Designing a minibinder for ribosomal protein uS17

The target is small ribosomal subunit protein uS17 from an unclassified member of the Acidobacteriota.

Target sequence: MESTSKARRTTKIGIVVSDAMDKTVVVKVENLVKHKLYHRFVQRSRKFVAHDEGNGCKVGDKVQIVECRPLSKSKRFRVVRVIERAS

Starting binder sequence: DEILRRLRRMLRFLLREGAISRYEFYYLYNSLRRGLRVFRYEQYYYYGGEDEEGYMWIYAMMREAERLLREGDTRKAARVLRQMANAL

All structures and effects on binding described here come from computer modelling, not from measurement.

The first mutant of the binder, Asp51Asn + Ala60Ser, is predicted to bind far worse than the starting design. Asp51 lies in a loop at the fringe of the target's Arg46, while Ala60, in the third helix, just grazes the target's Met21, Val49 and Ser74. The mutant cannot be placed reliably on the target, so its contacts are unknown. Removing a negative charge near an arginine could be costly, as could putting a hydroxyl beside nonpolar side chains. The starting design remains the current lead.

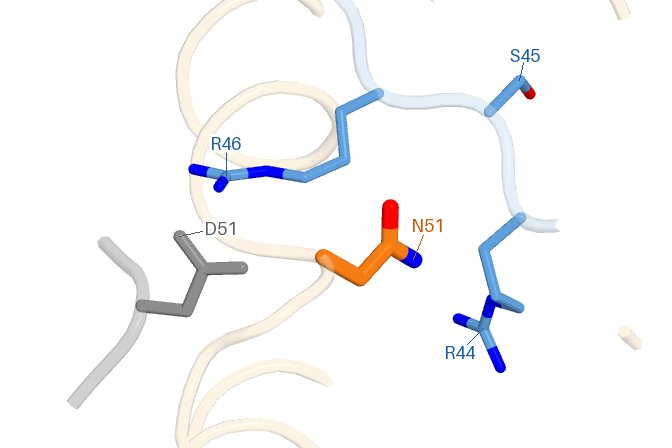
Asp51Asn overlaid on the earlier design's pose near the target's Arg44, Ser45 and Arg46, with the old side chain in gray, the new one in orange and target residues in blue. Dashes in these pictures mark polar contacts in a single prediction; the text follows the consensus of the predictions, so the two can differ.

Asp51Glu + Gln83Trp + Ala87Asp is also a much poorer predicted binder, with no dependable pose. In the current lead, Gln83 in the fourth helix hydrogen bonds to the target's Ser18 and Asp19 and to the backbone of Asp19 and Ala20. Ala87 rests against the target's Val17 and Lys47. Tryptophan cannot reproduce the bonding of glutamine's amide, and aspartate brings a charge up to a valine. Either seems more disruptive than lengthening the acid at position 51, though the three effects cannot be separated.

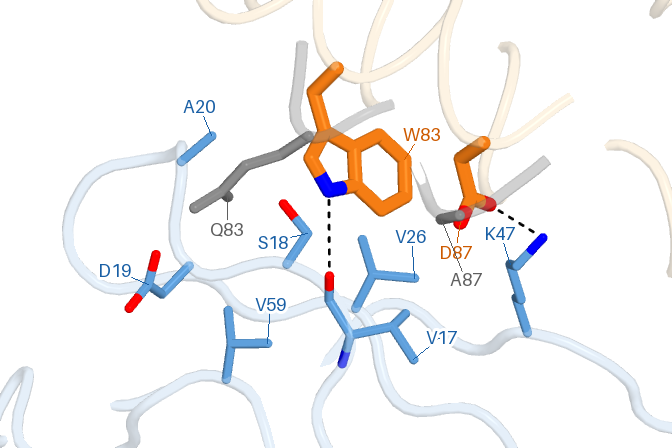
Gln83Trp and Ala87Asp, with target residues including Val17, Ser18, Asp19, Ala20 and Lys47.

Glu53Trp + Trp57Glu is predicted to impair binding severely. Both positions are in the third helix. Glu53 only brushes the target's Arg46, Lys47 and Arg76, whereas Trp57 lies against its Val26 and Lys47. The swap preserves the binder's composition but leaves no trustworthy pose. A plausible reading is that the ring is needed to cover the valine and the hydrocarbon stem of the lysine, while the acid is better suited to the basic edge.

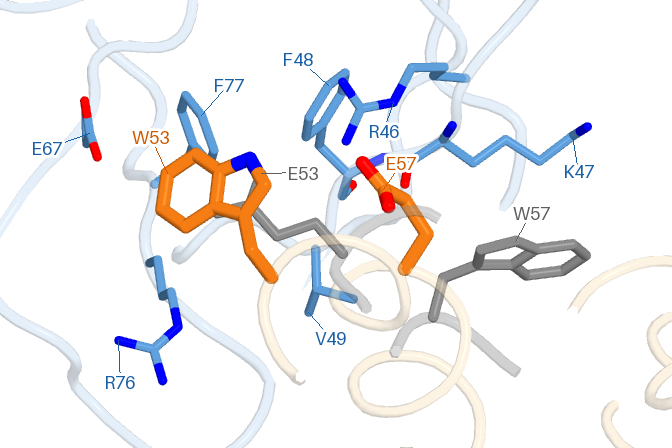
Trp57Glu and Glu53Trp overlaid on the earlier design's pose, near target residues including Arg46, Lys47, Val49 and Arg76.

Met56Leu is predicted to be harmless, though no real help. The methionine, also in the third helix, touches Lys73 and Ser74 in a target loop, and the shorter leucine keeps only Ser74. Reaching the lysine apparently matters little. The current lead keeps its methionine.

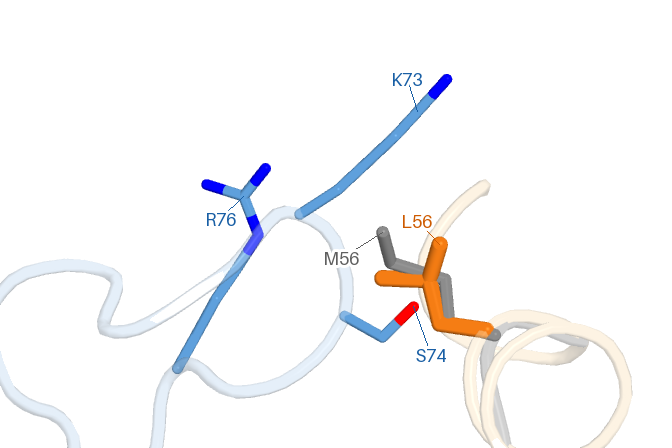
Met56Leu beside the target's Lys73, Ser74 and Arg76.

With Glu64Arg, the design is predicted to bind much worse. Glu64 sits further along the third helix, against the target's Met21, and the arginine mutant finds no convincing pose. The target is rich in lysine and arginine, so reversing the charge may be unfavorable, and the longer side chain may also be hard to fit beside the methionine.

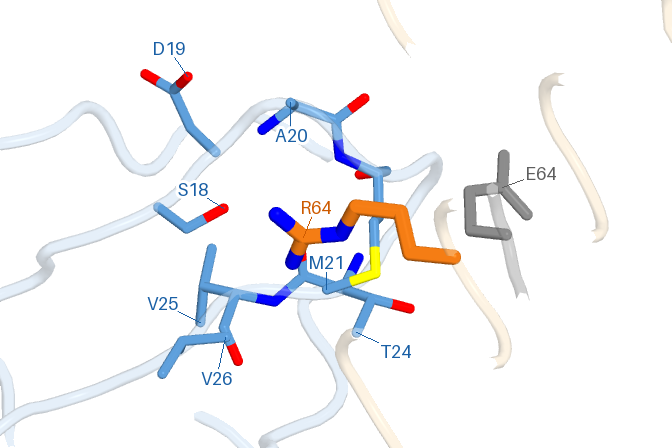
Glu64Arg overlaid on the earlier design's pose, near target residues including Asp19, Ala20, Met21 and Val26.

Arg63Ser leaves predicted binding about where it was. Arg63, in the same helix, donates a hydrogen bond to the target's Ser74, while the small serine makes no lasting contact. A hydrogen bond near the surface often adds little because water can take its place, which may be the case here. The mutation is not carried forward.

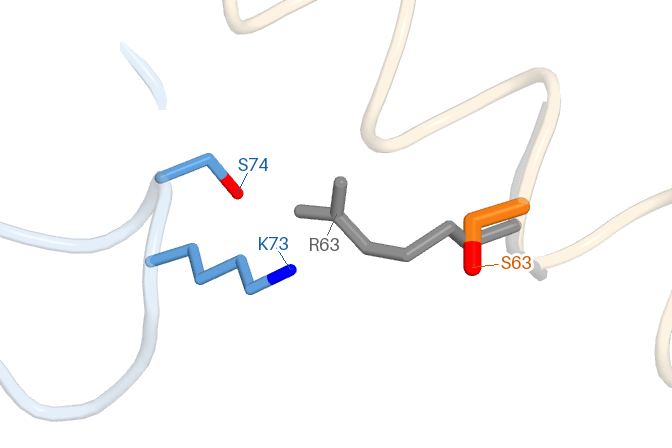
Arg63Ser near the target's Lys73 and Ser74.

Tyr47His + Gln83Glu is a poorer predicted binder than the current lead. Tyr47, in the second helix, lies against the target's Val33, His35 and Arg44, but histidine only skims Arg44. Glu83 keeps much of the glutamine's network, yet loses a hydrogen bond to the target's Asp19 and puts a negative charge close to that acid. Elsewhere, the binder's Met61 pulls away from the target's Ser18, and its Arg79 from Ala20. Lost aromatic packing and charge repulsion could both contribute.

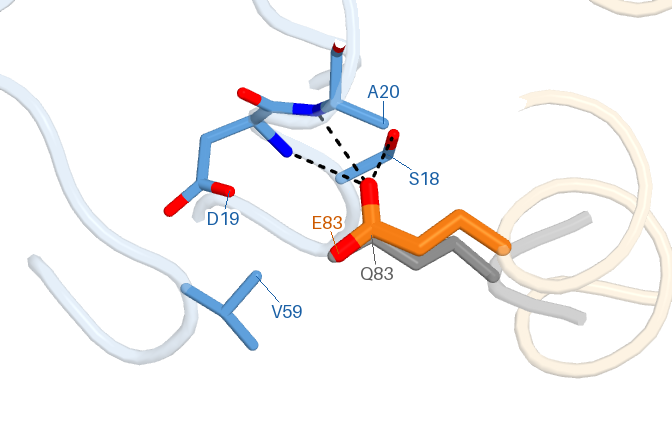
Gln83Glu with the target's Ser18, Asp19, Ala20 and Val59.

Glu64Asp is predicted to improve binding, and it becomes the current lead. Aspartate rests against the target's Met21 just as glutamate did, so the contacts do not explain the gain. With the same charge and one fewer methylene, it may simply fit the space more comfortably.

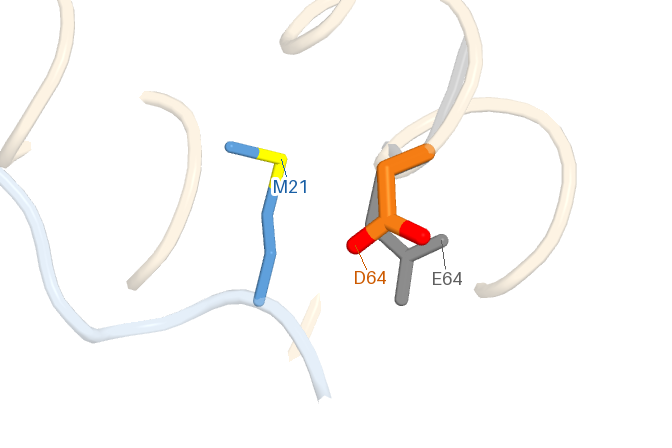
Glu64Asp beside the target's Met21.

Built on that design, Asp64Pro + Leu69Ile is a better predicted binder and takes over as the current lead. Proline still touches the target's Met21, while position 69, later in the third helix, has no stable target contact with either side chain. The larger changes are elsewhere. The binder's Ala60 now meets the target's Val49, and its Tyr46 gains Val42 and Arg44 while giving up Leu37 and a backbone hydrogen bond to Lys36. The binder's Tyr47 leaves the target's His35. Proline can bend a helix and isoleucine can alter internal packing, so either might have reseated the binder. A negative charge at position 64 appears not to be essential.

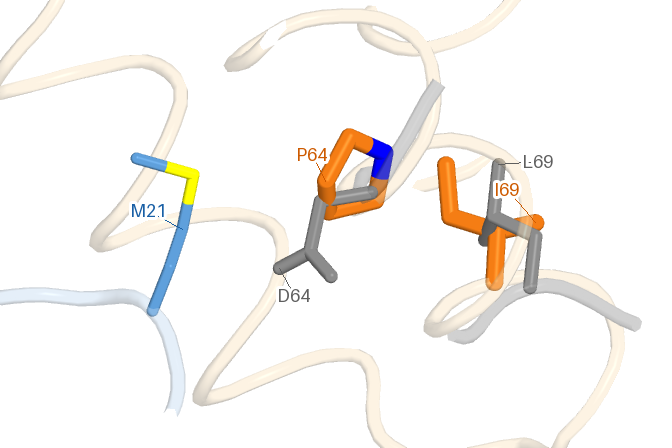
Asp64Pro and Leu69Ile, with the target's Met21.

Lys76Arg + Arg79Phe is predicted to be harmful. Both residues are in the fourth helix. Lys76 had only glancing contact with the target's Ala20, and arginine there has nothing steady. Arg79 formed a salt bridge with the target's Asp19 and leaned on Ala20, whereas phenylalanine keeps only the Ala20 contact. The missing salt bridge is the likelier cause, although neither mutation is tested alone.

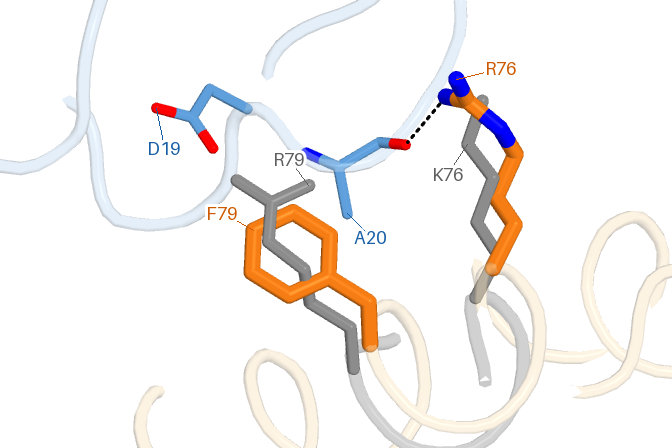
Arg79Phe and Lys76Arg near the target's Asp19 and Ala20.

Ala87Leu is predicted to bind worse than the current lead. Near the end of the fourth helix, Ala87 touches the target's Val17 and hydrogen bonds to Lys47 through its own backbone. Leucine keeps both interactions and also presses against Lys47. Meanwhile the binder's Arg63 picks up the target's Lys73, and its Met61 loses Ser18. The larger side chain may prop the helix slightly away from the target, a reminder that extra contact need not mean a better fit.

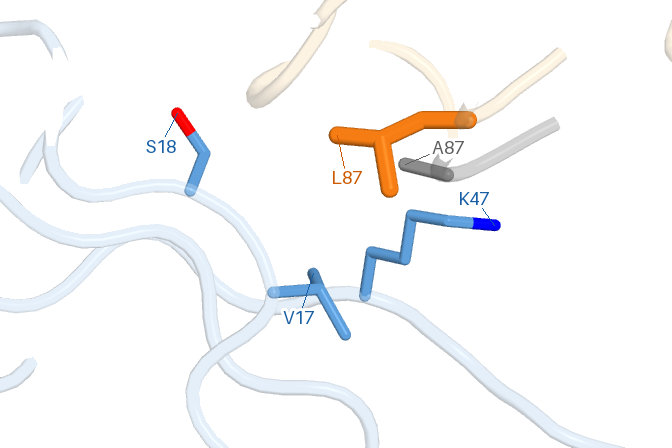
Ala87Leu with the target's Val17, Ser18 and Lys47.

Val80Ala is predicted to be very harmful. Val80 sits in the fourth helix against the target's Ala20, and with alanine in its place the binder has no reliable pose. Trimming two methyl groups probably leaves a gap at the interface, and may also loosen the binder's own packing. Because this mutation stands alone, it gives direct support for keeping the valine.

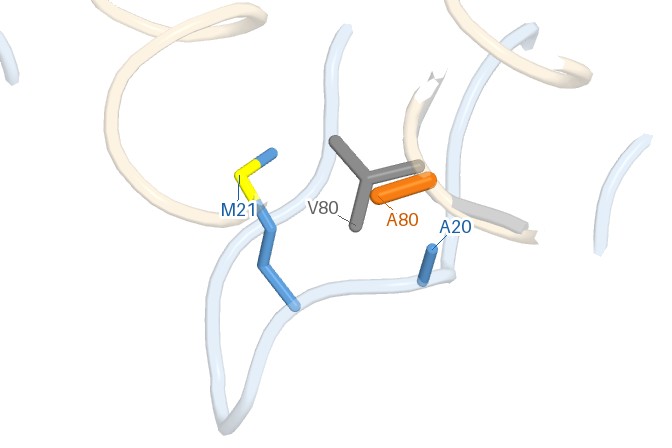
Val80Ala overlaid on the earlier design's pose, near the target's Ala20 and Met21.

Tyr45Glu + Tyr46His + Tyr47Leu is predicted to impair binding drastically. In the current lead these tyrosines of the second helix form an aromatic patch: Tyr45 meets the target's His35, Tyr46 covers Val33, His35, Val42 and Arg44, and Tyr47 touches Val33. Tyrosine's broad ring suits such a mixed surface of nonpolar, aromatic and basic side chains. With all three replaced no credible pose remains, which suggests that the patch matters without showing which ring matters most.

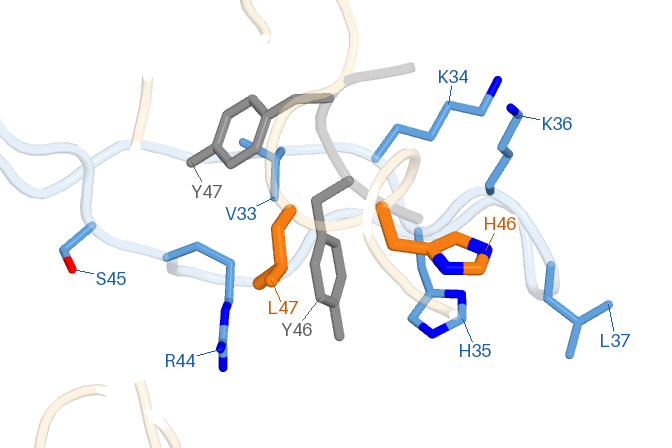
Tyr46His and Tyr47Leu overlaid on the earlier design's pose, near target residues including Val33, His35, Leu37 and Arg44.

Asn30Tyr + Leu32Phe + Pro64Asp is predicted to bind better, making it the current lead. Positions 30 and 32, in the second helix, have no persistent target contact before or after, and the restored Asp64 touches the target's Met21 as proline did. The binder's Tyr47 loses the target's Val33, and its Ala60 loses Val49, so the contacts offer no clear reason for the improvement. The new aromatic residues might firm up the fold, or removing proline might relieve the third helix. All three mutations are carried forward, along with Ile69.

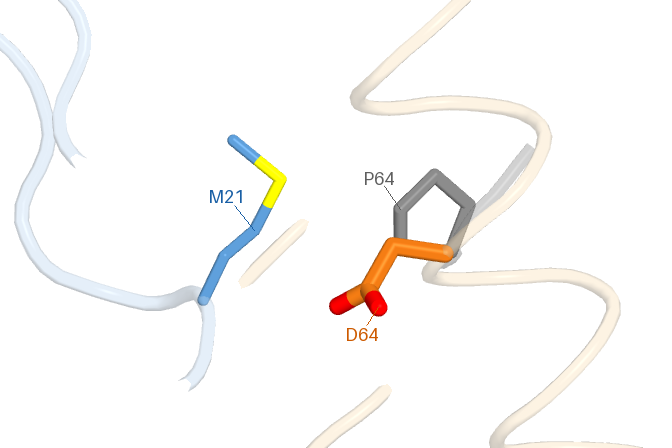
Pro64Asp next to the target's Met21.

Val38Arg + Asp73Gln + Lys76Arg makes no appreciable difference to predicted binding and is set aside. These positions lie in the binder's second helix, a loop and the fourth helix, and none engages the target consistently in either form. The binder becomes more positive at no evident cost, so the location of a charge seems to matter more than the total. Tolerance of Arg76 here also fits the idea that Arg79Phe caused the earlier loss.

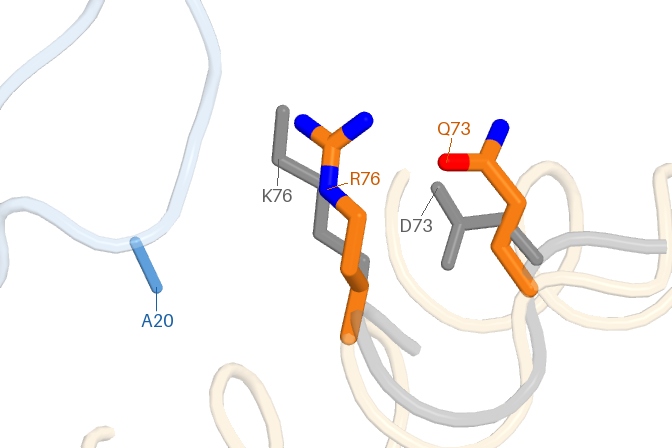
Lys76Arg and Asp73Gln, with the target's Ala20.

Glu42Tyr + Gln83Arg is a far poorer predicted binder, and its position on the target is uncertain. Glu42, in the second helix, lay just within reach of the target's Arg44, while Gln83 held its hydrogen bond network with Ser18, Asp19 and Ala20. Arginine might seem a good partner for Asp19, but it is longer than glutamine and its side chain cannot accept hydrogen bonds. That mismatch is a likely explanation, though losing the acid at position 42 may contribute.

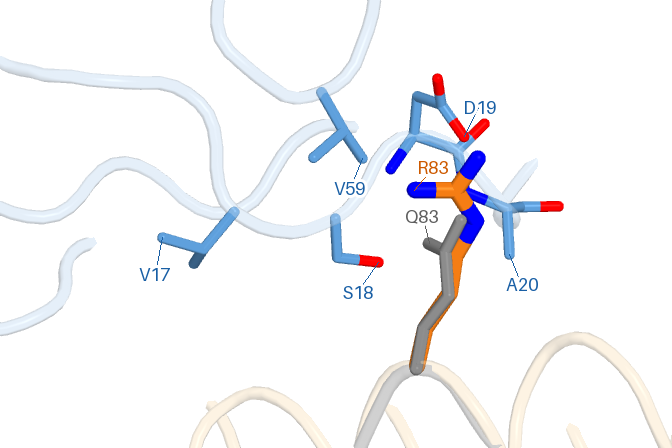
Gln83Arg overlaid on the earlier design's pose, near target residues including Ser18, Asp19 and Ala20.

The best design overall is Asn30Tyr + Leu32Phe + Glu64Asp + Leu69Ile relative to the start. It is predicted to bind far better than the starting design, with a confidently modelled interface.

Final binder sequence: DEILRRLRRMLRFLLREGAISRYEFYYLYYSFRRGLRVFRYEQYYYYGGEDEEGYMWIYAMMRDAERLIREGDTRKAARVLRQMANAL

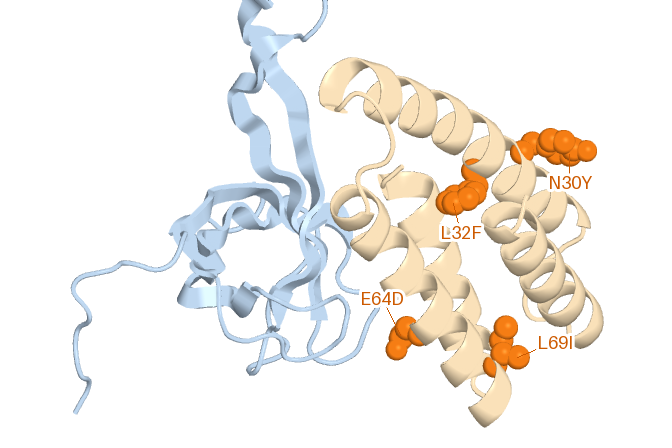
The final complex, with the target in pale blue, the binder in pale orange and side chains that differ from the start as orange spheres.

The predictions favor a binder that fits closely around the target's stretch from Val17 to Met21. On the binder, that means a positive Arg79 to pair with the target's Asp19, a valine at 80 against Ala20, a neutral amide at 83 for the hydrogen bond network, and a small alanine at 87 against Val17. Shrinking Val80 or enlarging Ala87 is disfavored, and every replacement of Gln83 fares worse, though always in company with other mutations. Beside the target's Met21, position 64 does best with a short side chain, aspartate or in one combination proline, and arginine should be avoided there.

The rest of the modelled interface favors broad hydrophobic and aromatic side chains. The binder's Trp57 and Met61 cover the target's Val26 and nearby residues, and Tyr45, Tyr46 and Tyr47 spread over its His35, Val42, Arg44 and Arg46. An acid at binder position 51 is worth keeping, since in the final design it forms a salt bridge with the target's Arg46. Binder positions 56 and 63 appear more forgiving. Tyr30, Phe32 and Ile69 accompany the predicted gains without steadily touching the target, so the binder's own structure deserves attention too, even though their individual contributions remain unknown.